Side-chain swaps in a nanobody against archaeal ribonuclease P protein component 1

The target, ribonuclease P protein component 1: MNTIENVLKDELIGLHVEVVASKNKDQIGLKGRVVDETKNMLVIAQNSTEKKVYKAQTSFKFTLKDGQNVLVDGILLLARPEERIKKTIRKTRW

The starting nanobody, numbered sequentially along its chain: QVQLVESGGGLVQAGGSLRLSCAASGRTSSIKIMGWFRQAQGKEREFVATIYWESGITYYTNSVKGRFTISRDDATNTVYLQMNSLKPEDTAIYYCAAVDNFLILNLSNPNHYDYWGQGTQVTVSS

The two are predicted to dock like this:
Amino acid sequence: MNTIENVLKDELIGLHVEVVASKNKDQIGLKGRVVDETKNMLVIAQNSTEKKVYKAQTSFKFTLKDGQNVLVDGILLLARPEERIKKTIRKTRW
Amino acid sequence: QVQLVESGGGLVQAGGSLRLSCAASGRTSSIKIMGWFRQAQGKEREFVATIYWESGITYYTNSVKGRFTISRDDATNTVYLQMNSLKPEDTAIYYCAAVDNFLILNLSNPNHYDYWGQGTQVTVSS
Repeated sequence: MNTIENVLKDELIGLHVEVVASKNKDQIGLKGRVVDETKNMLVIAQNSTEKKVYKAQTSFKFTLKDGQNVLVDGILLLARPEERIKKTIRKTRW
Repeated sequence: QVQLVESGGGLVQAGGSLRLSCAASGRTSSIKIMGWFRQAQGKEREFVATIYWESGITYYTNSVKGRFTISRDDATNTVYLQMNSLKPEDTAIYYCAAVDNFLILNLSNPNHYDYWGQGTQVTVSS
């Protein structure tokens, strides 16, 4: 199965994440675990603090449970998983 | 529209160092990610390292962490792979790869990269 669809359709809570690009340059390199998600934001736990990151202006690296690393433009993550299921993005050729 | 040319491969003794270069030409302003894969004889092409062009953030496969360093030169659109403490298991054809646009991409999947170089052979003798 295509792991890309799993990232877009599943809840992101619990995944390791790193901010690899952002309009907010202070957030580049922020990494930790996703602990909450809203329509527009991810909440990332870094050590003992939580940071809120806007999805739409951020690119993320998620580490999947099997160790694979997937880069995602945060615009694909807008809305909660149940809303994202209605949007199918097909990249059969890059 | 993007051409990648590797150089710097060769024969080196175990423990030695090599520096690979990959020069990008064509419509390079759209490149978002550049990196290196390698393919040993009889094996599939495997991920080695990437650099995110705008941020400079790097990622490495575990077996090369601490020994290999990827870097870039914006002025020449060139990416480098400094390979130190080389081992016979590093013997492979090394390929430069690039992505010019993505919404979602698996870093280790060679099918997700848009452009490839011709490869340069690295041979590490014991």

Every structure and binding outcome here was predicted by computation, not measured.

The first step swapped S to L at position 55 in CDR2, and L to V at 103 and H to I at 112 in CDR3. S55 had hydrogen-bonded to the backbone of target V20, L103 had rested against target D73, L76 and K91, and H112 against target W94. These swaps produced much weaker predicted binding. No reliable pose emerged. Losing the serine hydroxyl and shortening the leucine were both plausible costs.

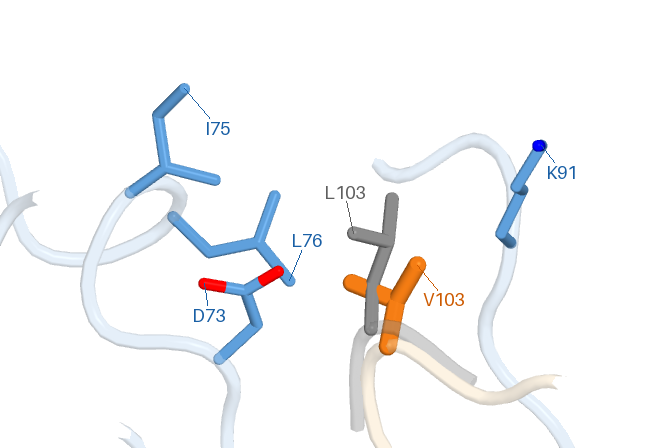
L to V at 103 near target D73, I75, L76 and K91, with the old side chain gray, the new one orange and target residues blue. These views use one predicted model apiece and draw its polar contacts as dashes; the text counts only contacts that most of the models share.

Step 2 changed I to G at position 104, N to D at 106 and H to E at 112. I104 had sat among target I4, L8, V70, V72 and L76, N106 had hydrogen-bonded to target Q68, and H112 had touched target W94. The variant was predicted to bind far worse. Its placement was uncertain, but glycine presumably left that hydrophobic patch unfilled.

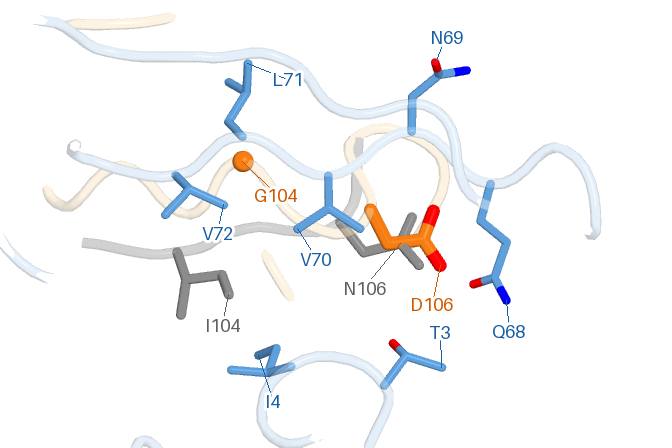
I to G at 104 and N to D at 106, laid onto the earlier pose near target I4, Q68, V70 and V72.

Step 3 swapped only I to K at position 104, the residue in that patch. The predicted advantage went to the incumbent, still the starting design. The variant had no dependable pose, probably because a charged amine is costly to bury among aliphatic side chains.

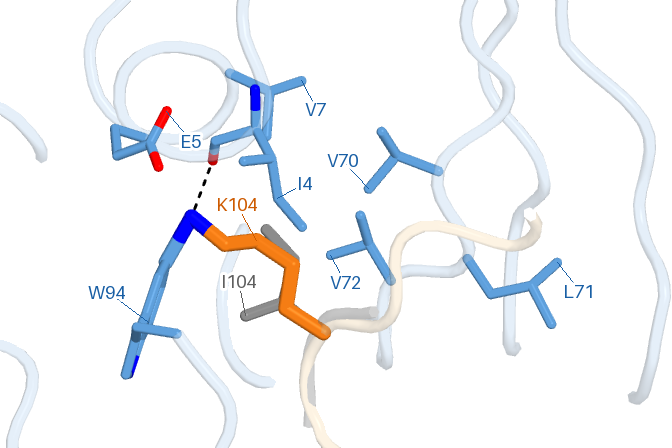
I to K at 104 near target I4, V7, V70 and V72.

Step 4 combined F to E at position 102, L to V at 103 and L to F at 105. F102 and L105 had both leaned on target L71, and L103 on target D73, L76 and K91. The computed verdict was detrimental. E102 formed a salt bridge with target K91, and binder K32 another with target D73, but V103 no longer reached K91, and binder positions 102 and 107 left L71. The new charge pairs apparently did not repay the lost packing.

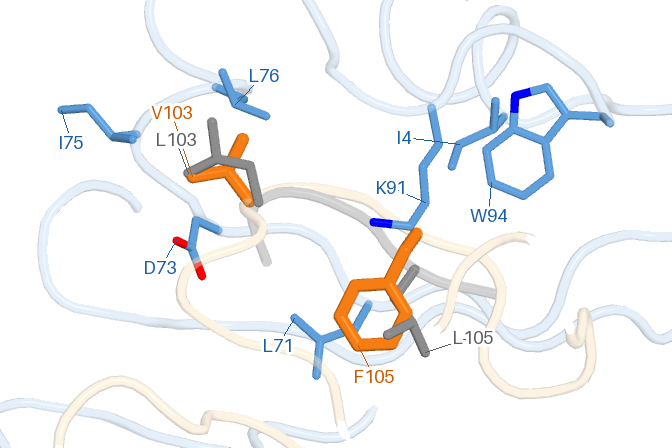
L to V at 103 and L to F at 105 near target L71, D73, L76 and K91.

Step 5 swapped H to D at position 112, where histidine had touched target W94. For predicted binding this was beneficial, and the variant became the incumbent. D112 made no lasting contact, while binder I104 picked up target V7. The contacts explained little, though a negative charge may have suited the target's lysine- and arginine-rich tail.

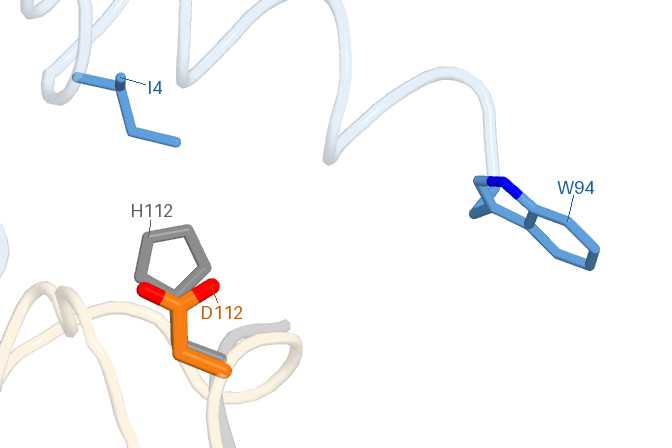
H to D at 112 with target I4 and W94.

Step 6 made the CDR3 swaps D to K at position 100, I to L at 104 and L to I at 107. D100 had no stable partner, I104 filled the hydrophobic patch, and L107 lay on target N69 and L71. The set was predicted to improve binding and was carried forward.

K100 also lacked a partner, and I107 kept the backbone hydrogen bond to target N69 while adding target K61. L104 stayed against target I4, V70 and V72 and gained a backbone bond to target T92. In this design binder L103, D112 and D114 also engaged the target's tail. A better-held tail may explain the gain, though no single swap could be credited.

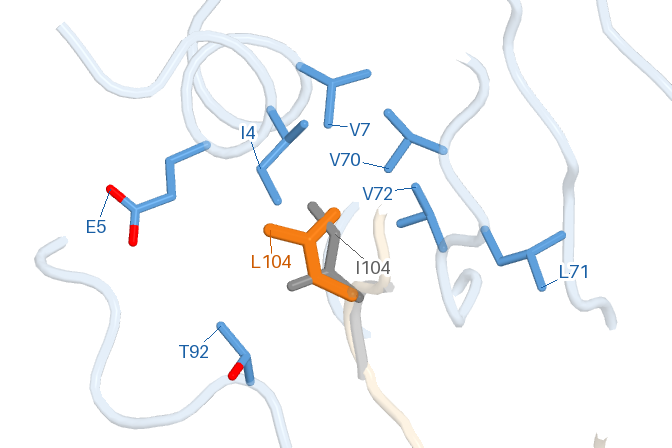
I to L at 104 near target I4, V70, V72 and T92.

Step 7 swapped L to D at position 103, Y to F at 113 and D to A at 114. L103 had nestled between target D73, L76 and the tail from K91 to W94. Y113 had no regular contact, and D114 formed a salt bridge with target R93. The result was weaker predicted binding. Binder D112 gained a salt bridge with target K91, but D103 lost most of the leucine's packing and A114 could not pair with R93, both likely costs.

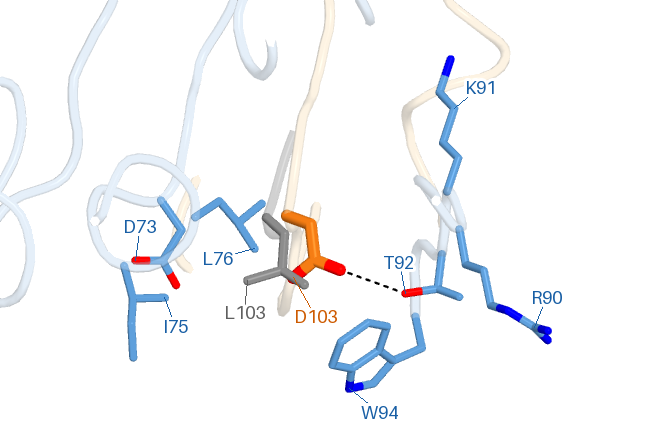
L to D at 103 near target D73, L76, K91, T92 and W94.

Step 8 changed S to F at position 55, N to D at 101 and D to E at 114. The old residues had, respectively, hydrogen-bonded to target V20, touched target W94 and paired with target R93. The model had this variant binding worse. F55 lay against target A21 and I28, D101 shifted to R93, and E114 lost the salt bridge. Added hydrophobic contact seemingly did not replace the well-placed polar bonds.

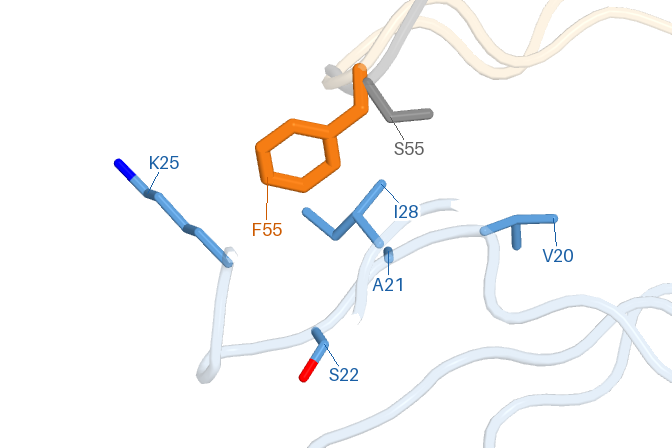
S to F at 55 near target V20, A21 and I28.

Step 9 swapped Y to R at position 59, D to A at 112 and Y to M at 113. Y59 in CDR2 had lain against target N69 and hydrogen-bonded to it, D112 had a backbone bond to target R93, and Y113 had no fixed partner. The prediction favored the incumbent by a wide margin. The variant found no convincing pose. Arginine near target K61 may have been repelled, and the helpful aspartate at 112 was gone too.

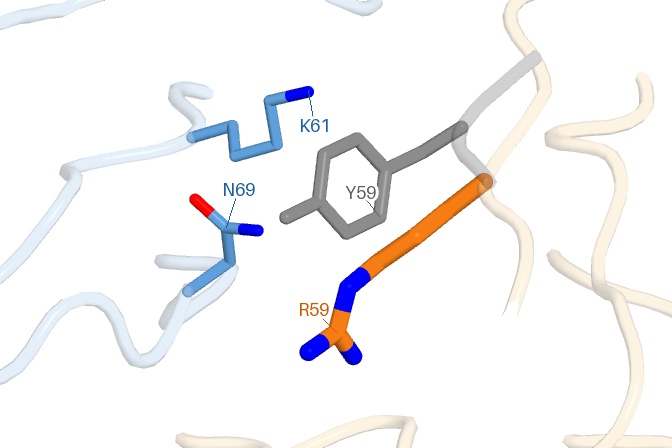
Y to R at 59 with target K61 and N69.

Step 10 tried Y to W at position 52, N to I at 101 and L to F at 104. Y52 in CDR2 had covered target V20 and A21, N101 had touched target W94, and L104 had joined the hydrophobic patch to target T92. The combination was predicted to be detrimental. W52 added target S59 and L71, and I101 kept W94, but F104 lost the backbone bond to T92. Its ring may have been too bulky to let the tail settle.

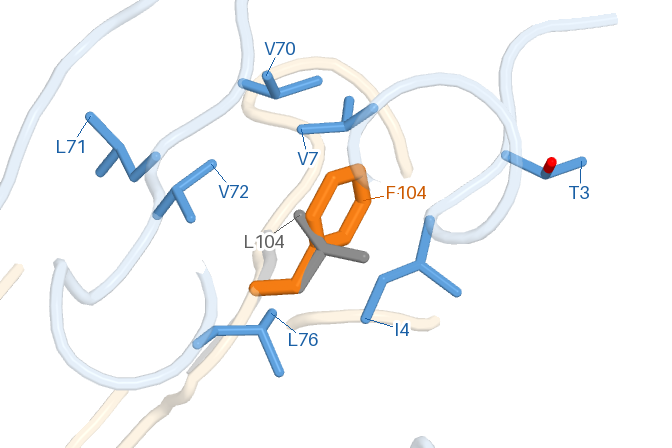
L to F at 104 near target I4, V7, V70 and V72.

Step 11 swapped Y to R at position 52, I to Y at 57 and L to M at 103. Y52 and I57 had shared target V20, while L103 held the target's tail. For predicted binding, the set was strongly detrimental. R52 hydrogen-bonded to target S59 and Y57 to target E18, but R52 left V20 and M103 let go of the tail. Losing nonpolar cover in both places probably outweighed the new bonds.

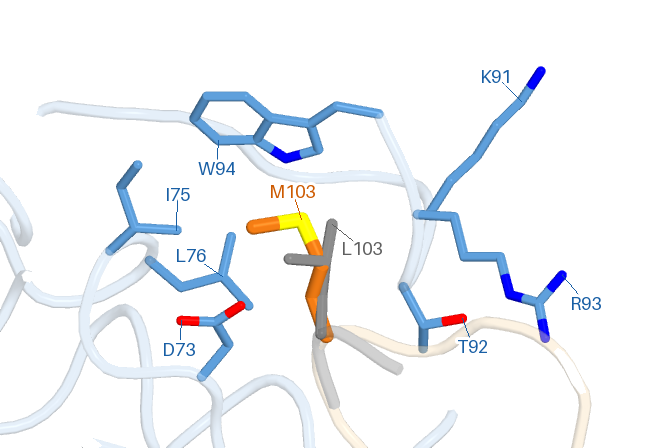
L to M at 103 near target D73, L76 and K91 to W94.

Step 12 isolated Y to F at position 113, a CDR3 residue with no persistent target contact. The swap was predicted to harm binding. F113 only grazed target R93, so the contacts offered no explanation. The missing hydroxyl may have helped shape the loop.

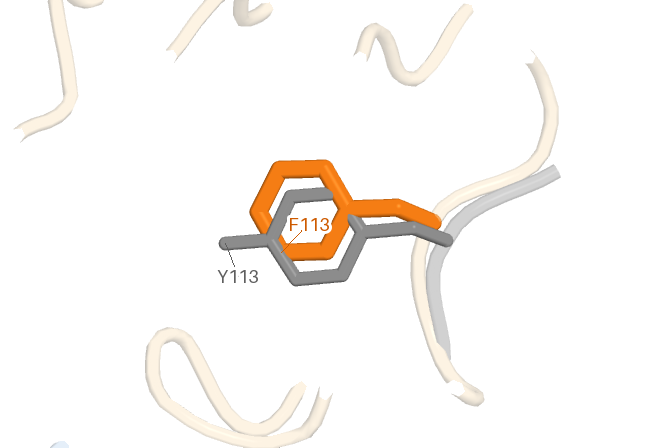
Y to F at 113, with no target residue close enough to draw.

Step 13 swapped I to R at position 57, which had rested on target V20. This produced weaker predicted binding. R57 kept V20 and formed a salt bridge with target E18, but binder Y59 shifted and lost its hydrogen bond and packing with target N69. The new charge pair apparently came at its neighbor's expense.

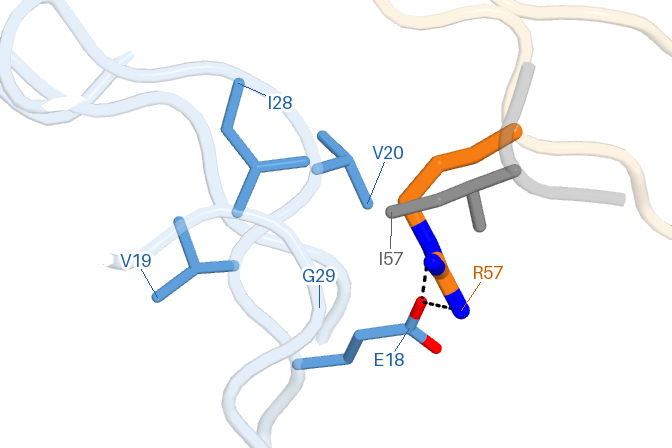
I to R at 57 near target E18, V20 and I28.

Step 14 changed S to F at position 29, a CDR1 residue without a steady target partner. The variant was predicted to bind about as well as the incumbent, which stayed. F29 found no partner either, probably lying too far from the target to matter.

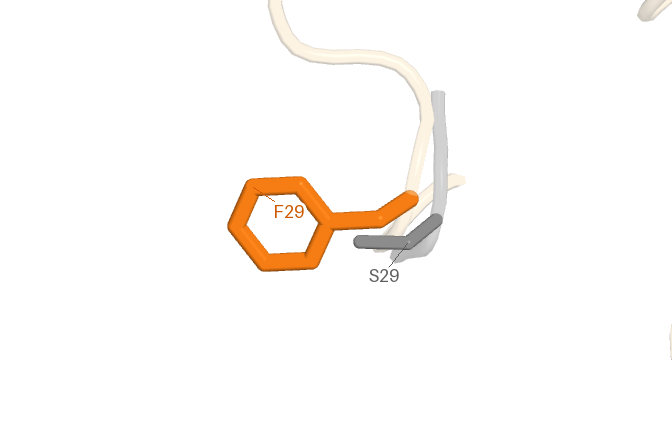
S to F at 29, with no target residue within drawing range.

Step 15 swapped L to W at position 103, L to M at 105 and D to W at 112. L103 and D112 had engaged the target's tail, and L105 had lain along target L71. The computed advantage went to the incumbent. M105 preserved the leucine's contacts, but W103 kept to target D73, I75 and L76, and W112 moved to target I4. Releasing the tail was again the likely cost.

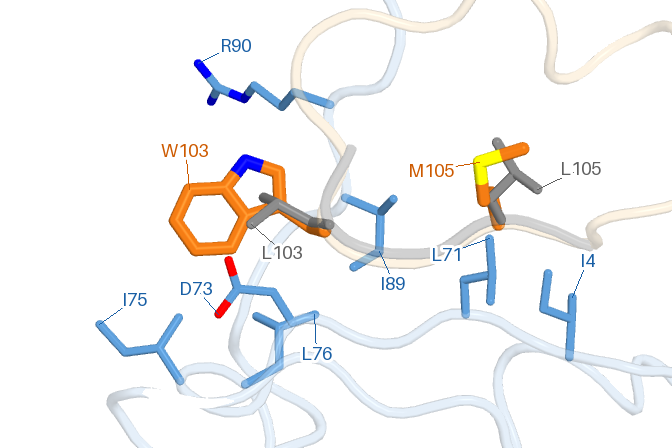
L to W at 103 and L to M at 105 near target L71, D73, I75 and L76.

Step 16 combined F to P at position 102, L to I at 104 and L to F at 105. F102 had touched target L71 and V72, with a backbone bond to target W94. L104 occupied the hydrophobic patch and L105 lay on L71. The predicted effect was detrimental. P102 only brushed the target, while I104 and F105 kept their backbone bonds to target T92 and L71. The contacts did not single out a cause.

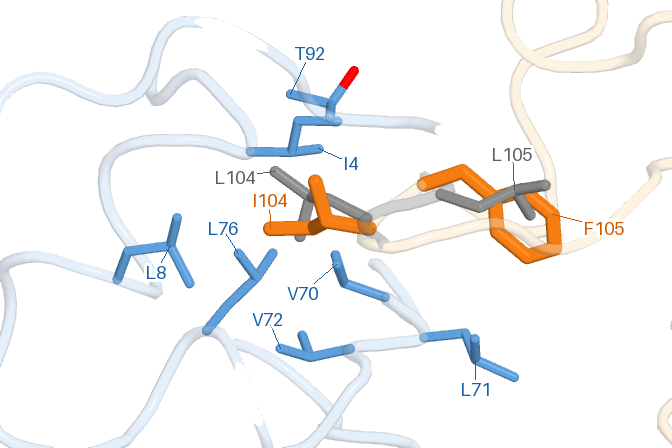
L to I at 104 and L to F at 105 near target I4, V70, L71, V72 and T92.

Step 17 swapped L to K at position 103, L to I at 105 and N to Q at 106. L103 had gripped the target's tail, L105 had met target L71, and N106 had hydrogen-bonded to target Q68. For binding, the set was predicted to be harmful. I105 and Q106 kept those interactions, but K103 lost the tail, plausibly because lysine is poorly matched to a basic segment.

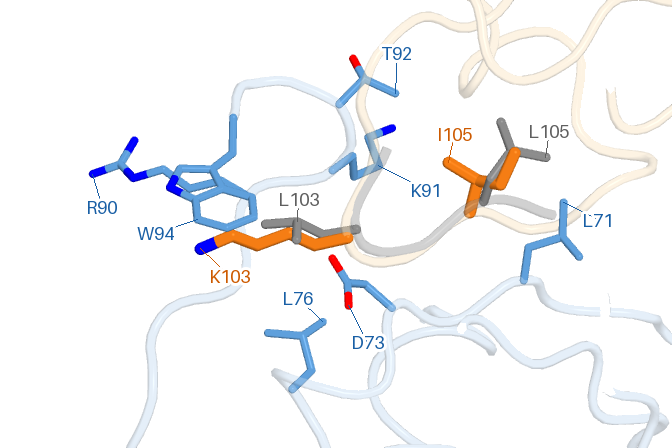
L to K at 103 and L to I at 105 near target L71, D73, L76 and K91.

Step 18 swapped S to G at position 30 and I to V at 33, both in CDR1, and F to P at 102. S30 had no stable contact, I33 had touched target L71, and F102 had met target L71, V72 and W94. The set was predicted to benefit binding and became the incumbent.

G30 stayed free, V33 scarcely reached L71, and P102 rested on it. Binder V99 now met target R93, and binder N101 made a backbone bond with target W94. Proline may have shaped CDR3 to receive the tail, but it had also appeared in the losing step 16, so its effect could not be separated from its companions'.

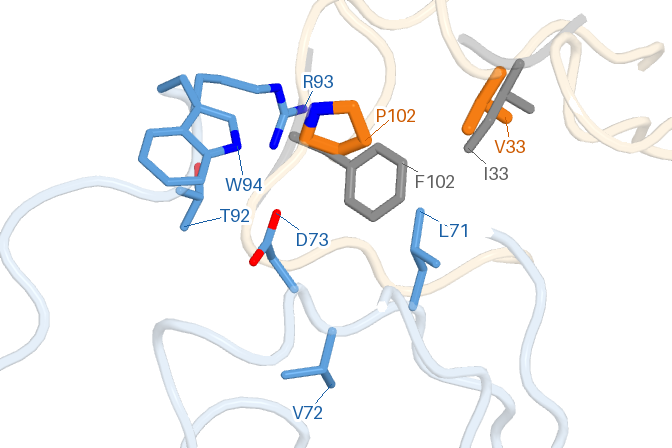
F to P at 102 and I to V at 33 near target L71, V72 and T92 to W94.

The best design combined steps 5, 6 and 18. It had a confidently modelled interface and was predicted to bind far better than the start.

Its sequence: QVQLVESGGGLVQAGGSLRLSCAASGRTSGIKVMGWFRQAQGKEREFVATIYWESGITYYTNSVKGRFTISRDDATNTVYLQMNSLKPEDTAIYYCAAVKNPLLLNISNPNDYDYWGQGTQVTVSS

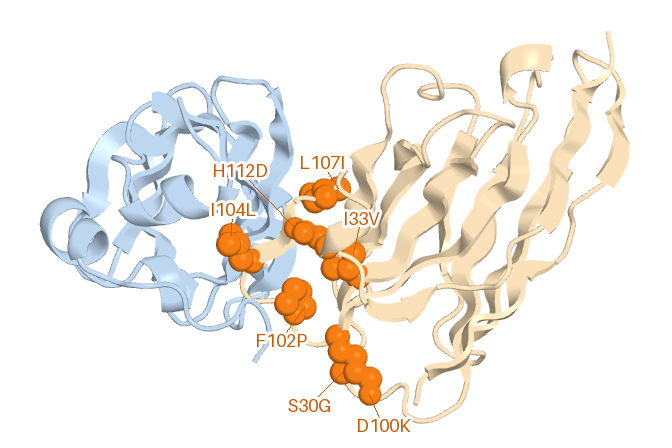
The final complex, with the target pale blue, the binder pale orange and side chains that differ from the start as orange spheres.

The predictions favored a CDR3 that paired its backbone with the target's strand, through binder positions 103, 105 and 107 to target D73, L71 and N69, while also holding the tail from K91 to W94. They favored an aliphatic residue at 104 against target I4, V70 and V72, and leucine at 103 between target L76 and the tail. Every replacement of L103 or L105 fared worse, though always alongside other swaps. The best design also used N106 to bond to target Q68, N101 to meet target W94, and aspartates at 112 and 114 near target R93. In CDR2 it kept Y52 and I57 over target V20, the S55 hydroxyl on that residue's backbone, and Y59 on target N69.

The predictions argued against lysine at 104, arginine at 57 and removing the Y113 hydroxyl, each tested alone. More tentatively, they disfavored glycine or an aromatic ring at 104, and any new salt bridge or extra bulk gained at the cost of existing packing and backbone hydrogen bonds.